Researcher: The site's most distinctive residue is a phenylalanine on a strand, facing the binder's CDR3. The target is a DUF4926 domain-containing protein from Planctomycetota, and the binder is a nanobody, numbered sequentially along its chain.

Target sequence: MPYYFVFWNYEPGGNVEHIADNDLTQDDVESVLFDPDERGVSRSSGEEVVFGEIADGRYIMVVFERISSMELNPITAYEVDR

Starting nanobody: QVQLQESGGGLVQAGGSLRLSCAASGTLRNVLAVGWYRQAPGKERELVASIIPDVIIKYADSVKGRFTISRDNAKNTVYLQMNSLKPEDTAVYYCAVFLFDFSGGLREYEYWGQGTQVTVSS

The two are predicted to dock like this:
């Protein structure tokens, strides 16, 4: 499992708030970033996406930007229907 | 299926403003992004602004500070507020929705409106 440094912004309007608004934790998001089931790239804006199941059984999409080979900045994450 | 209808285009003098609207109908599930694109004569279609649900993620450099994308969830509508318009902004503006489906394996789908003409005179 690759090691990534994941940037988390705790300020209002930051990505911690965005995922919490969708009832997800930083651990939920990191679990999918580190071991995704599926990968893609947004054709609309170029952001990378990963998909995976989290501990409570929900299937989520994580939208993120890659800062460097080992540094990720999550933008948002939310449950999707598979 | 998703159907998109743009409105709000027209002719405006340089320095003016327009507000484009994109009304979506149909079933919207697993939406990745909604965006505004534009295509000028002889040029490739380019991204203007993109929004992921409840997060604004990108503007083209040429429109930053002048254009604002926003969403009205109650009306299922996405807007593009275009201020300080320049002749270089003249183009057909398209609304697009991007979503994922898993019923036959992971696939990305894209839906486009018919476009609305924006013409900025000097």
């Amino acid at each position: 499992m690759p090691y990534y440094f994941v940037f988390w912004n705790y300020e209002p309007g930051g990505n911690v708030e965005h995922i919490a608004d969708n009832d997800l934790t930083q651990d939920d998001v990191e679990s999918v970033l580190f071991d995704p089931d599926e990968r893609g790239v947004s054709r609309s804006s170029g952001e990378e996406v990963v998909f995976g199941e989290i501990a409570d059984g929900r299937y989520i999409m994580v939208v993120f930007e890659r800062i460097s080979s080992m540094e990720l900045n999550p933008i948002t994450a939310y449950e999707v229907d598979r | 299926q998703v159907q998109l209808q743009e409105s709000g285009g027209g002719l405006v003098q340089a320095g003016g403003s327009l507000r484009l609207s994109c009304a979506a109908s149909g079933t919207l599930r697993n939406v990745l992004a909604v965006g505004w694109y534009r295509q000028a004569p002889g040029k490739e279609r380019e991204l203007v602004a993109s929004i992921i649900p409840d997060v604004i993620i990108k503007y083209a450099d040429s429109v930053k500070g002048r254009f604002t994308i926003s969403r009205d969830n109650a009306k299922n509508t996405v807007y593009l507020q275009m201020n300080s318009l320049k002749p270089e902004d003249t183009a057909v503006y398209y609304c697009a929705v991007f979503l994922f489906d898993f019923s036959g394996g992971l696939r990305e789908y894209e839906y486009w409106g018919q476009g609305t003409q924006v013409t900025v005179s000097s």

What surrounds that phenylalanine?

Modeller: It is target F51, part of a nonpolar patch with V49 and M61. Nearby loops carry R43, S44, S45 and D81. Every structure and binding outcome here comes from prediction, not measurement.

Researcher: Would L106P, in CDR3, hurt the binder's grip?

Modeller: Yes, it is predicted to weaken binding. Leucine lies against target E38 and F51, while the shorter proline reaches only E38. Binder Y37 also loses its hydrogen bond to the target's S44 backbone.

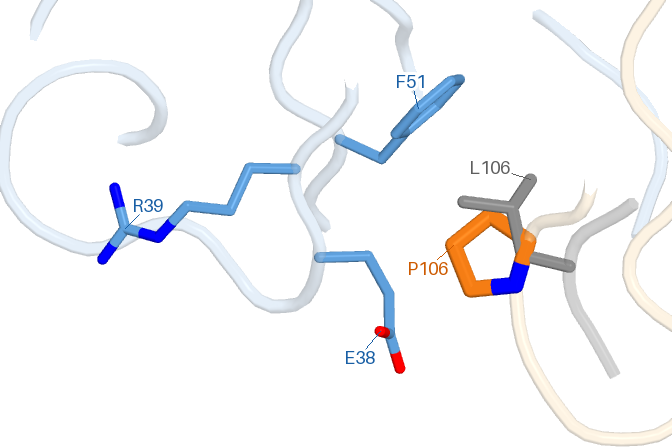
L106P beside target E38, R39 and F51, with the old side chain gray, the new one orange and target residues blue. Only one of the repeated predictions is pictured each time, with dashes for its possible hydrogen bonds; the discussion ignores those that don't recur across predictions.

Researcher: Is P53A, in CDR2, likely to strengthen binding?

Modeller: Yes, likely. Proline rests on target Y78, whereas alanine meets V63. Binder I52 shifts from V63 to S45, and binder I56 gains target E47 and I75, although the Y37 hydrogen bond goes. Removing the rigid ring may let CDR2 settle more closely. This candidate becomes the current lead.

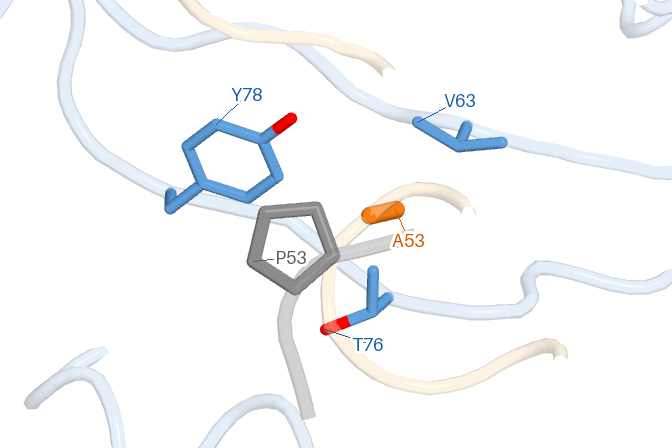
P53A with target V63, T76 and Y78.

Researcher: Does N30S in CDR1, together with A53L, leave binding unchanged?

Modeller: No, predicted binding falls sharply, and the complex cannot be placed reliably. In the current lead, N30 touches target V80 and D81 and hydrogen-bonds to the D81 backbone, while A53 meets V63. This candidate cannot separate the effects of the two substitutions.

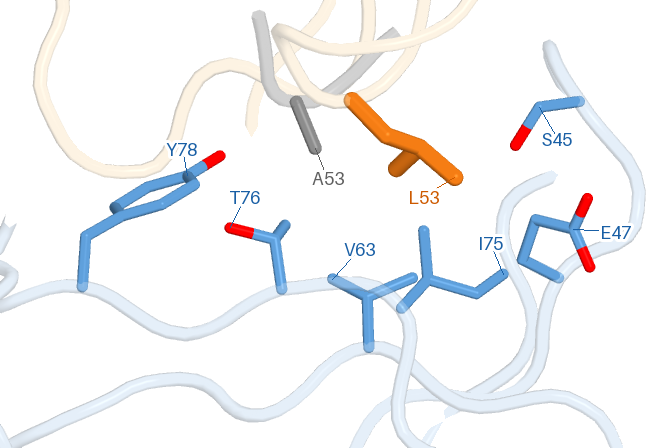
A53L near target V63, I75, T76 and Y78.

Researcher: Would L32P, in CDR1, loosen the grip?

Modeller: Yes, greatly, in the prediction, and no dependable binding arrangement emerges. Leucine only grazes target S42, S45, M61, V63 and Y78, so lost packing seems an insufficient explanation. Proline may distort the backbone beside binder V31, which hydrogen-bonds to target Y78.

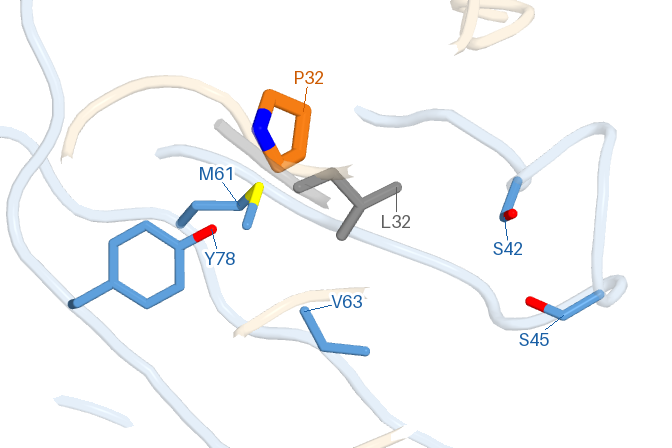
L32P among target S42, S45, M61, V63 and Y78.

Researcher: Is A53K with L106P likely to help?

Modeller: No, the pair probably weakens binding. Lysine lies on target Y78 instead of V63, binder I56 loses target E47, and proline again misses F51. L106P is unfavorable alone in the starting design, so the lysine's share is unclear.

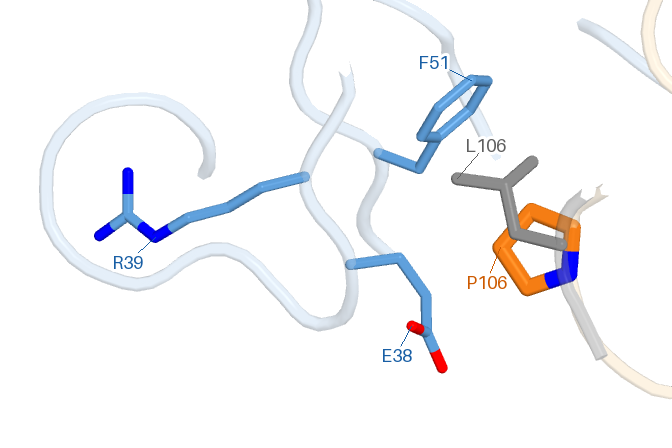
L106P with target E38, R39 and F51.

Researcher: Does N30V leave binding as it is?

Modeller: No, modelled binding drops steeply. Valine reaches target F51 and M61 and keeps V80, but cannot make asparagine's hydrogen bond to the D81 backbone. Binder F102 also loses D81. That polar anchor seems worth more than added nonpolar contact.

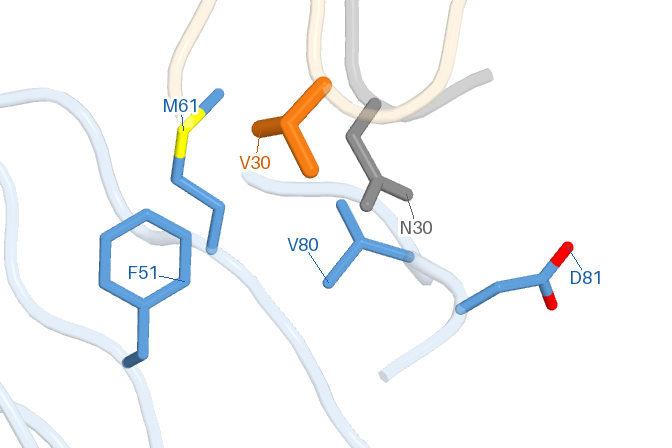
N30V with target F51, M61, V80 and D81.

Researcher: Would F100L, in CDR3, hurt the grip?

Modeller: Yes, a large loss is predicted. Phenylalanine spans target V49, F51 and M61, but leucine keeps only F51. Covering this patch apparently takes more than being hydrophobic, and a broad ring suits it.

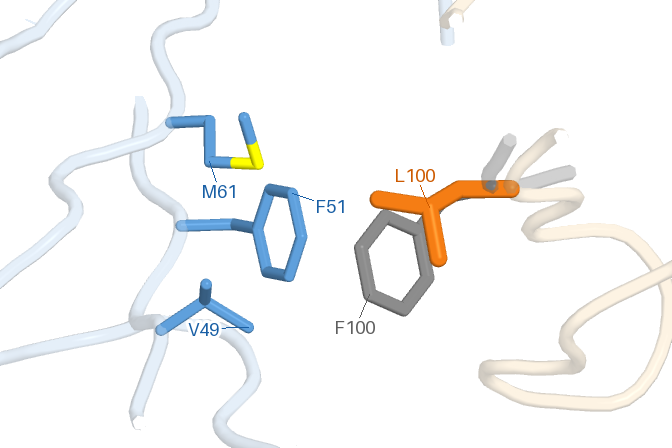
F100L against target V49, F51 and M61.

Researcher: Are F102I and E108G, both in CDR3, likely to strengthen binding?

Modeller: No, together they probably weaken it severely. Isoleucine keeps phenylalanine's contacts with target F51, Y59, V80 and R82, losing D81. Glycine gives up glutamate's salt bridge to target R43 and its hydrogen bonds with S42, R43 and S44. That network is the more visible loss, but neither substitution is isolated.

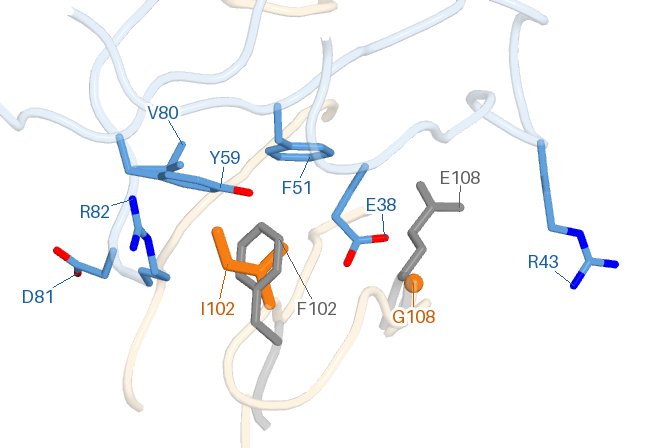
F102I and E108G with target R43, F51, Y59, V80, D81 and R82.

Researcher: Does V55S, in CDR2, leave binding unchanged?

Modeller: No, computed binding goes down a long way. Valine nestles against target H18, on a helix, and I75 and T76, on a strand. Serine merely brushes T76, and is probably too small and polar to fill the space.

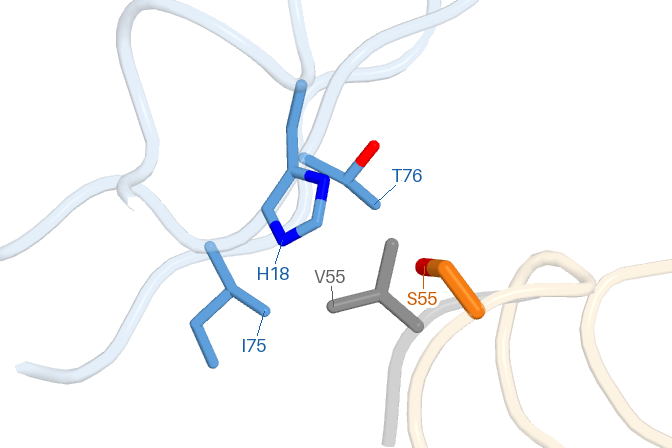
V55S beside target H18, I75 and T76.

Researcher: Would A53L on its own hurt?

Modeller: Yes, badly, according to the prediction, which again finds no reliable placement. Alanine fits against target V63, where a bulky, branched leucine may lack room. It is enough to account for the earlier result with N30S, whose own effect remains unknown.

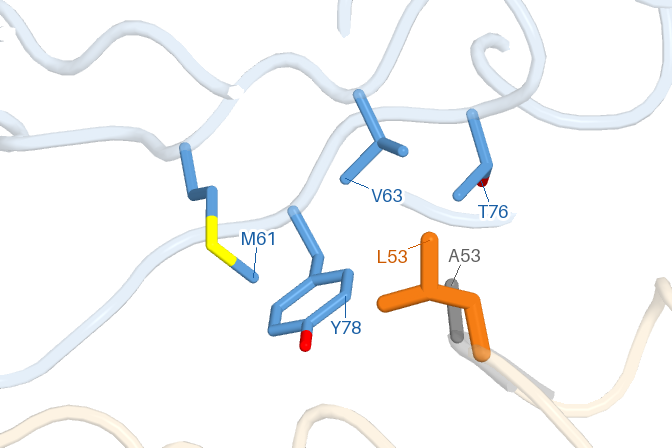
A53L with target M61, V63, T76 and Y78.

Researcher: Is V55L with L106Q likely to improve binding?

Modeller: No, it is expected to be much weaker. Leucine at 55 keeps target H18 and T76 but loses I75. Glutamine at 106 leaves E38 and F51 and only skims R43. Both positions lose packing, so either could be responsible.

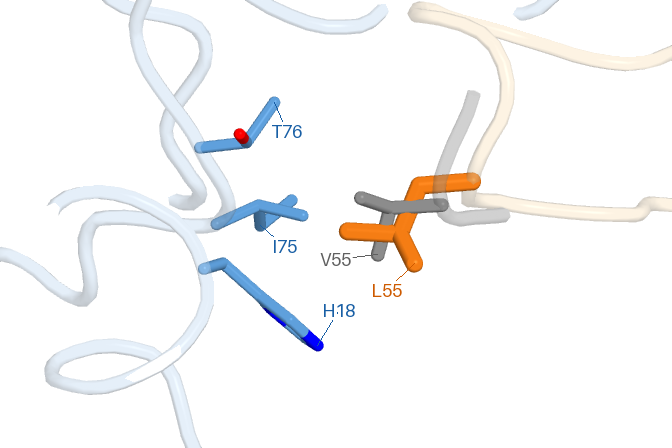
V55L with target H18, I75 and T76.

Researcher: Does L106T leave binding unchanged?

Modeller: No, predicted binding goes down. Threonine still touches target E38 and F51, though binder F100 loses target V49. A smaller, more polar side chain may cover F51 less well.

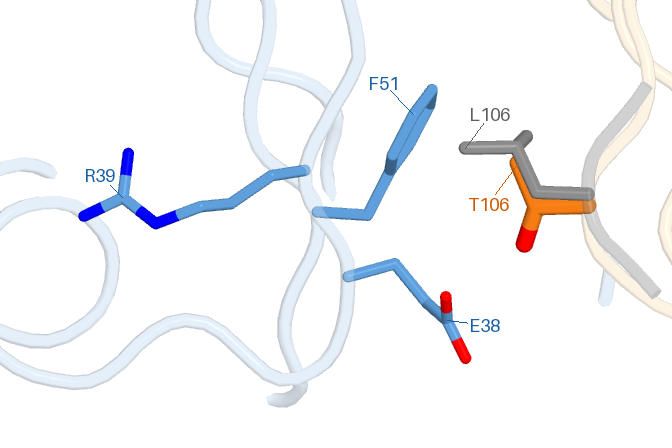
L106T with target E38, R39 and F51.

Researcher: Would L106F hurt the grip?

Modeller: No, binding is expected to hold about steady. The ring keeps target F51 and trades E38 for G40 and V49, while binder F100 gives up V49. Packing seems to be redistributed with little net gain, and the current lead keeps leucine.

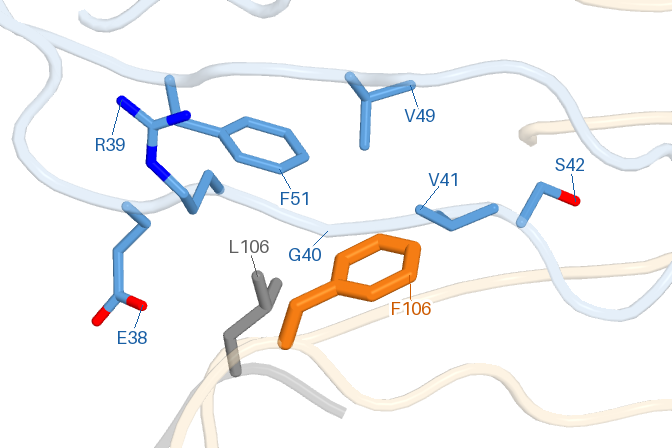
L106F with target E38, G40, V49 and F51.

Researcher: Are V31I and L32V, in CDR1, likely to strengthen binding?

Modeller: No, they probably weaken it. Isoleucine preserves the backbone hydrogen bond to target Y78, and valine settles on M61, which leucine only grazes. Binder V55 loses target I75, but the local contacts don't explain the decline.

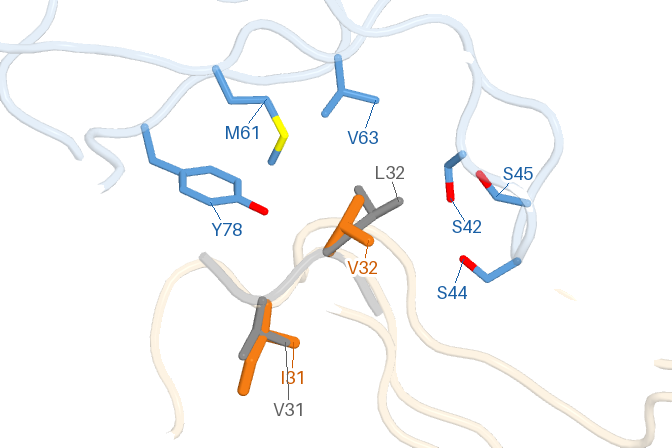
V31I and L32V near target S42, M61, V63 and Y78.

Researcher: Does L106F with E108Y leave binding unchanged?

Modeller: No, it goes down in the model. Phenylalanine lies on target E38, R39 and F51. Tyrosine touches R43 and hydrogen-bonds to its backbone, but loses the salt bridge and the bonds to S42 and S44. Since L106F alone is about neutral, losing the glutamate is the likelier cause.

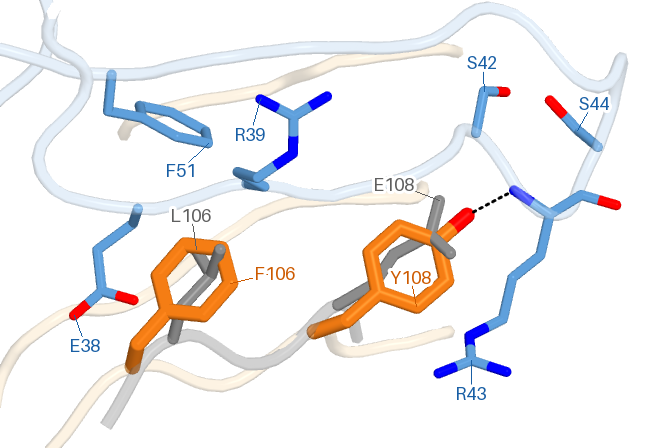
L106F and E108Y with target E38, R39, S42, R43, S44 and F51.

Researcher: Would A33T in CDR1, with E110D in CDR3, hurt the grip?

Modeller: No, the pair is predicted to improve it. Neither A33 nor E110 holds a steady contact in the current lead. Threonine touches and hydrogen-bonds to target S44, and aspartate forms a salt bridge with R43, as E110 does in the starting design. Binder F100 also gains target S42. Both new side chains suit this polar loop, though the credit cannot be divided. This becomes the current lead.

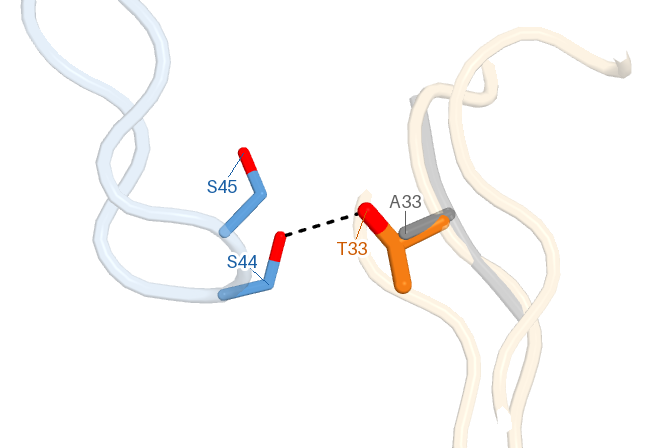
A33T beside target S44 and S45.

Researcher: Is L106P likely to help in this background?

Modeller: No, it probably weakens binding here too. Proline now keeps both target E38 and F51, so losing F51 cannot be the whole explanation. Binder V55 loses target I75, and the ring may constrain CDR3 unfavorably.

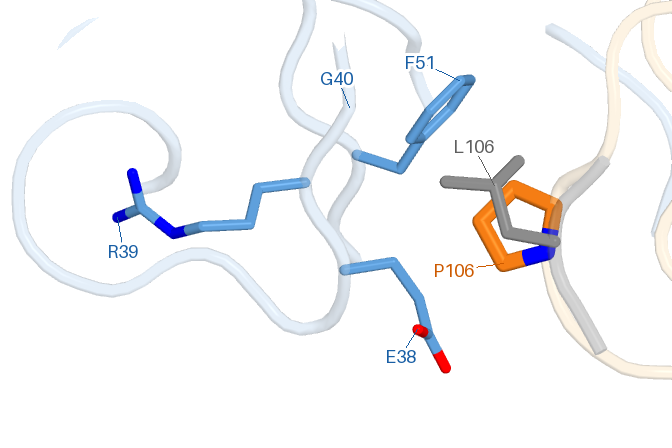
L106P with target E38, R39, G40 and F51.

Researcher: Does L106R leave binding unchanged?

Modeller: No, predicted binding falls heavily. Arginine touches target E38 without forming a salt bridge and loses F51, while binder T33 loses its packing against target S44. A charged group seems a poor replacement for leucine's nonpolar cover.

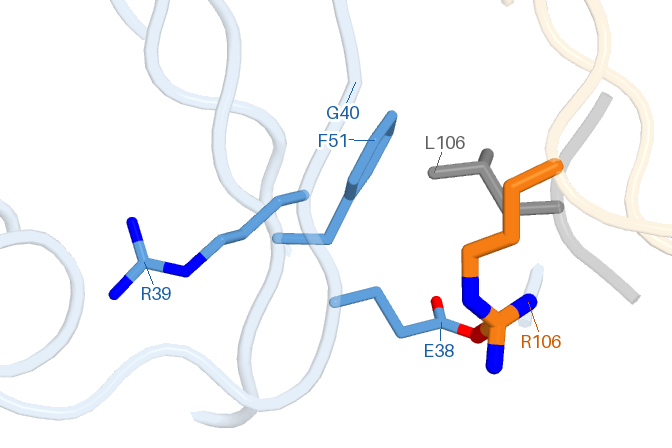
L106R with target E38, R39, G40 and F51.

Researcher: Which design comes out best overall?

Modeller: The one carrying A33T, P53A and E110D. Its interface is modelled with confidence, and it is predicted to bind far better than the start.

Final nanobody: QVQLQESGGGLVQAGGSLRLSCAASGTLRNVLTVGWYRQAPGKERELVASIIADVIIKYADSVKGRFTISRDNAKNTVYLQMNSLKPEDTAVYYCAVFLFDFSGGLREYDYWGQGTQVTVSS

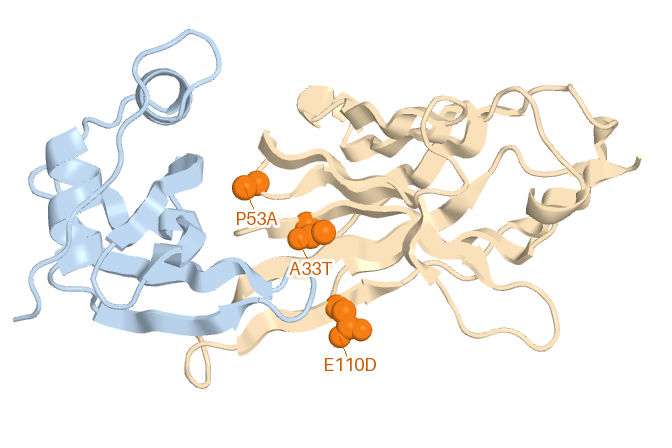
The final complex, with the target pale blue, the binder pale orange and side chains that differ from the start as orange spheres.

Researcher: What does this target want from a binder?

Modeller: The predictions favor broad nonpolar cover around target F51: an aromatic ring at binder 100, with F102 alongside, and leucine or phenylalanine at 106. In CDR2 they favor a small alanine at 53 against target V63, and valine at 55 against H18, I75 and T76.

At the polar edges, they favor binder N30 bonding to the target's D81 backbone, and E108 with the T33 and D110 pair engaging target S42, R43 and S44. They disfavor proline at 32, 53 or 106, leucine at 53 or 100, serine at 55, polar or charged side chains at 106, and giving up the polar bonds at 30 or 108.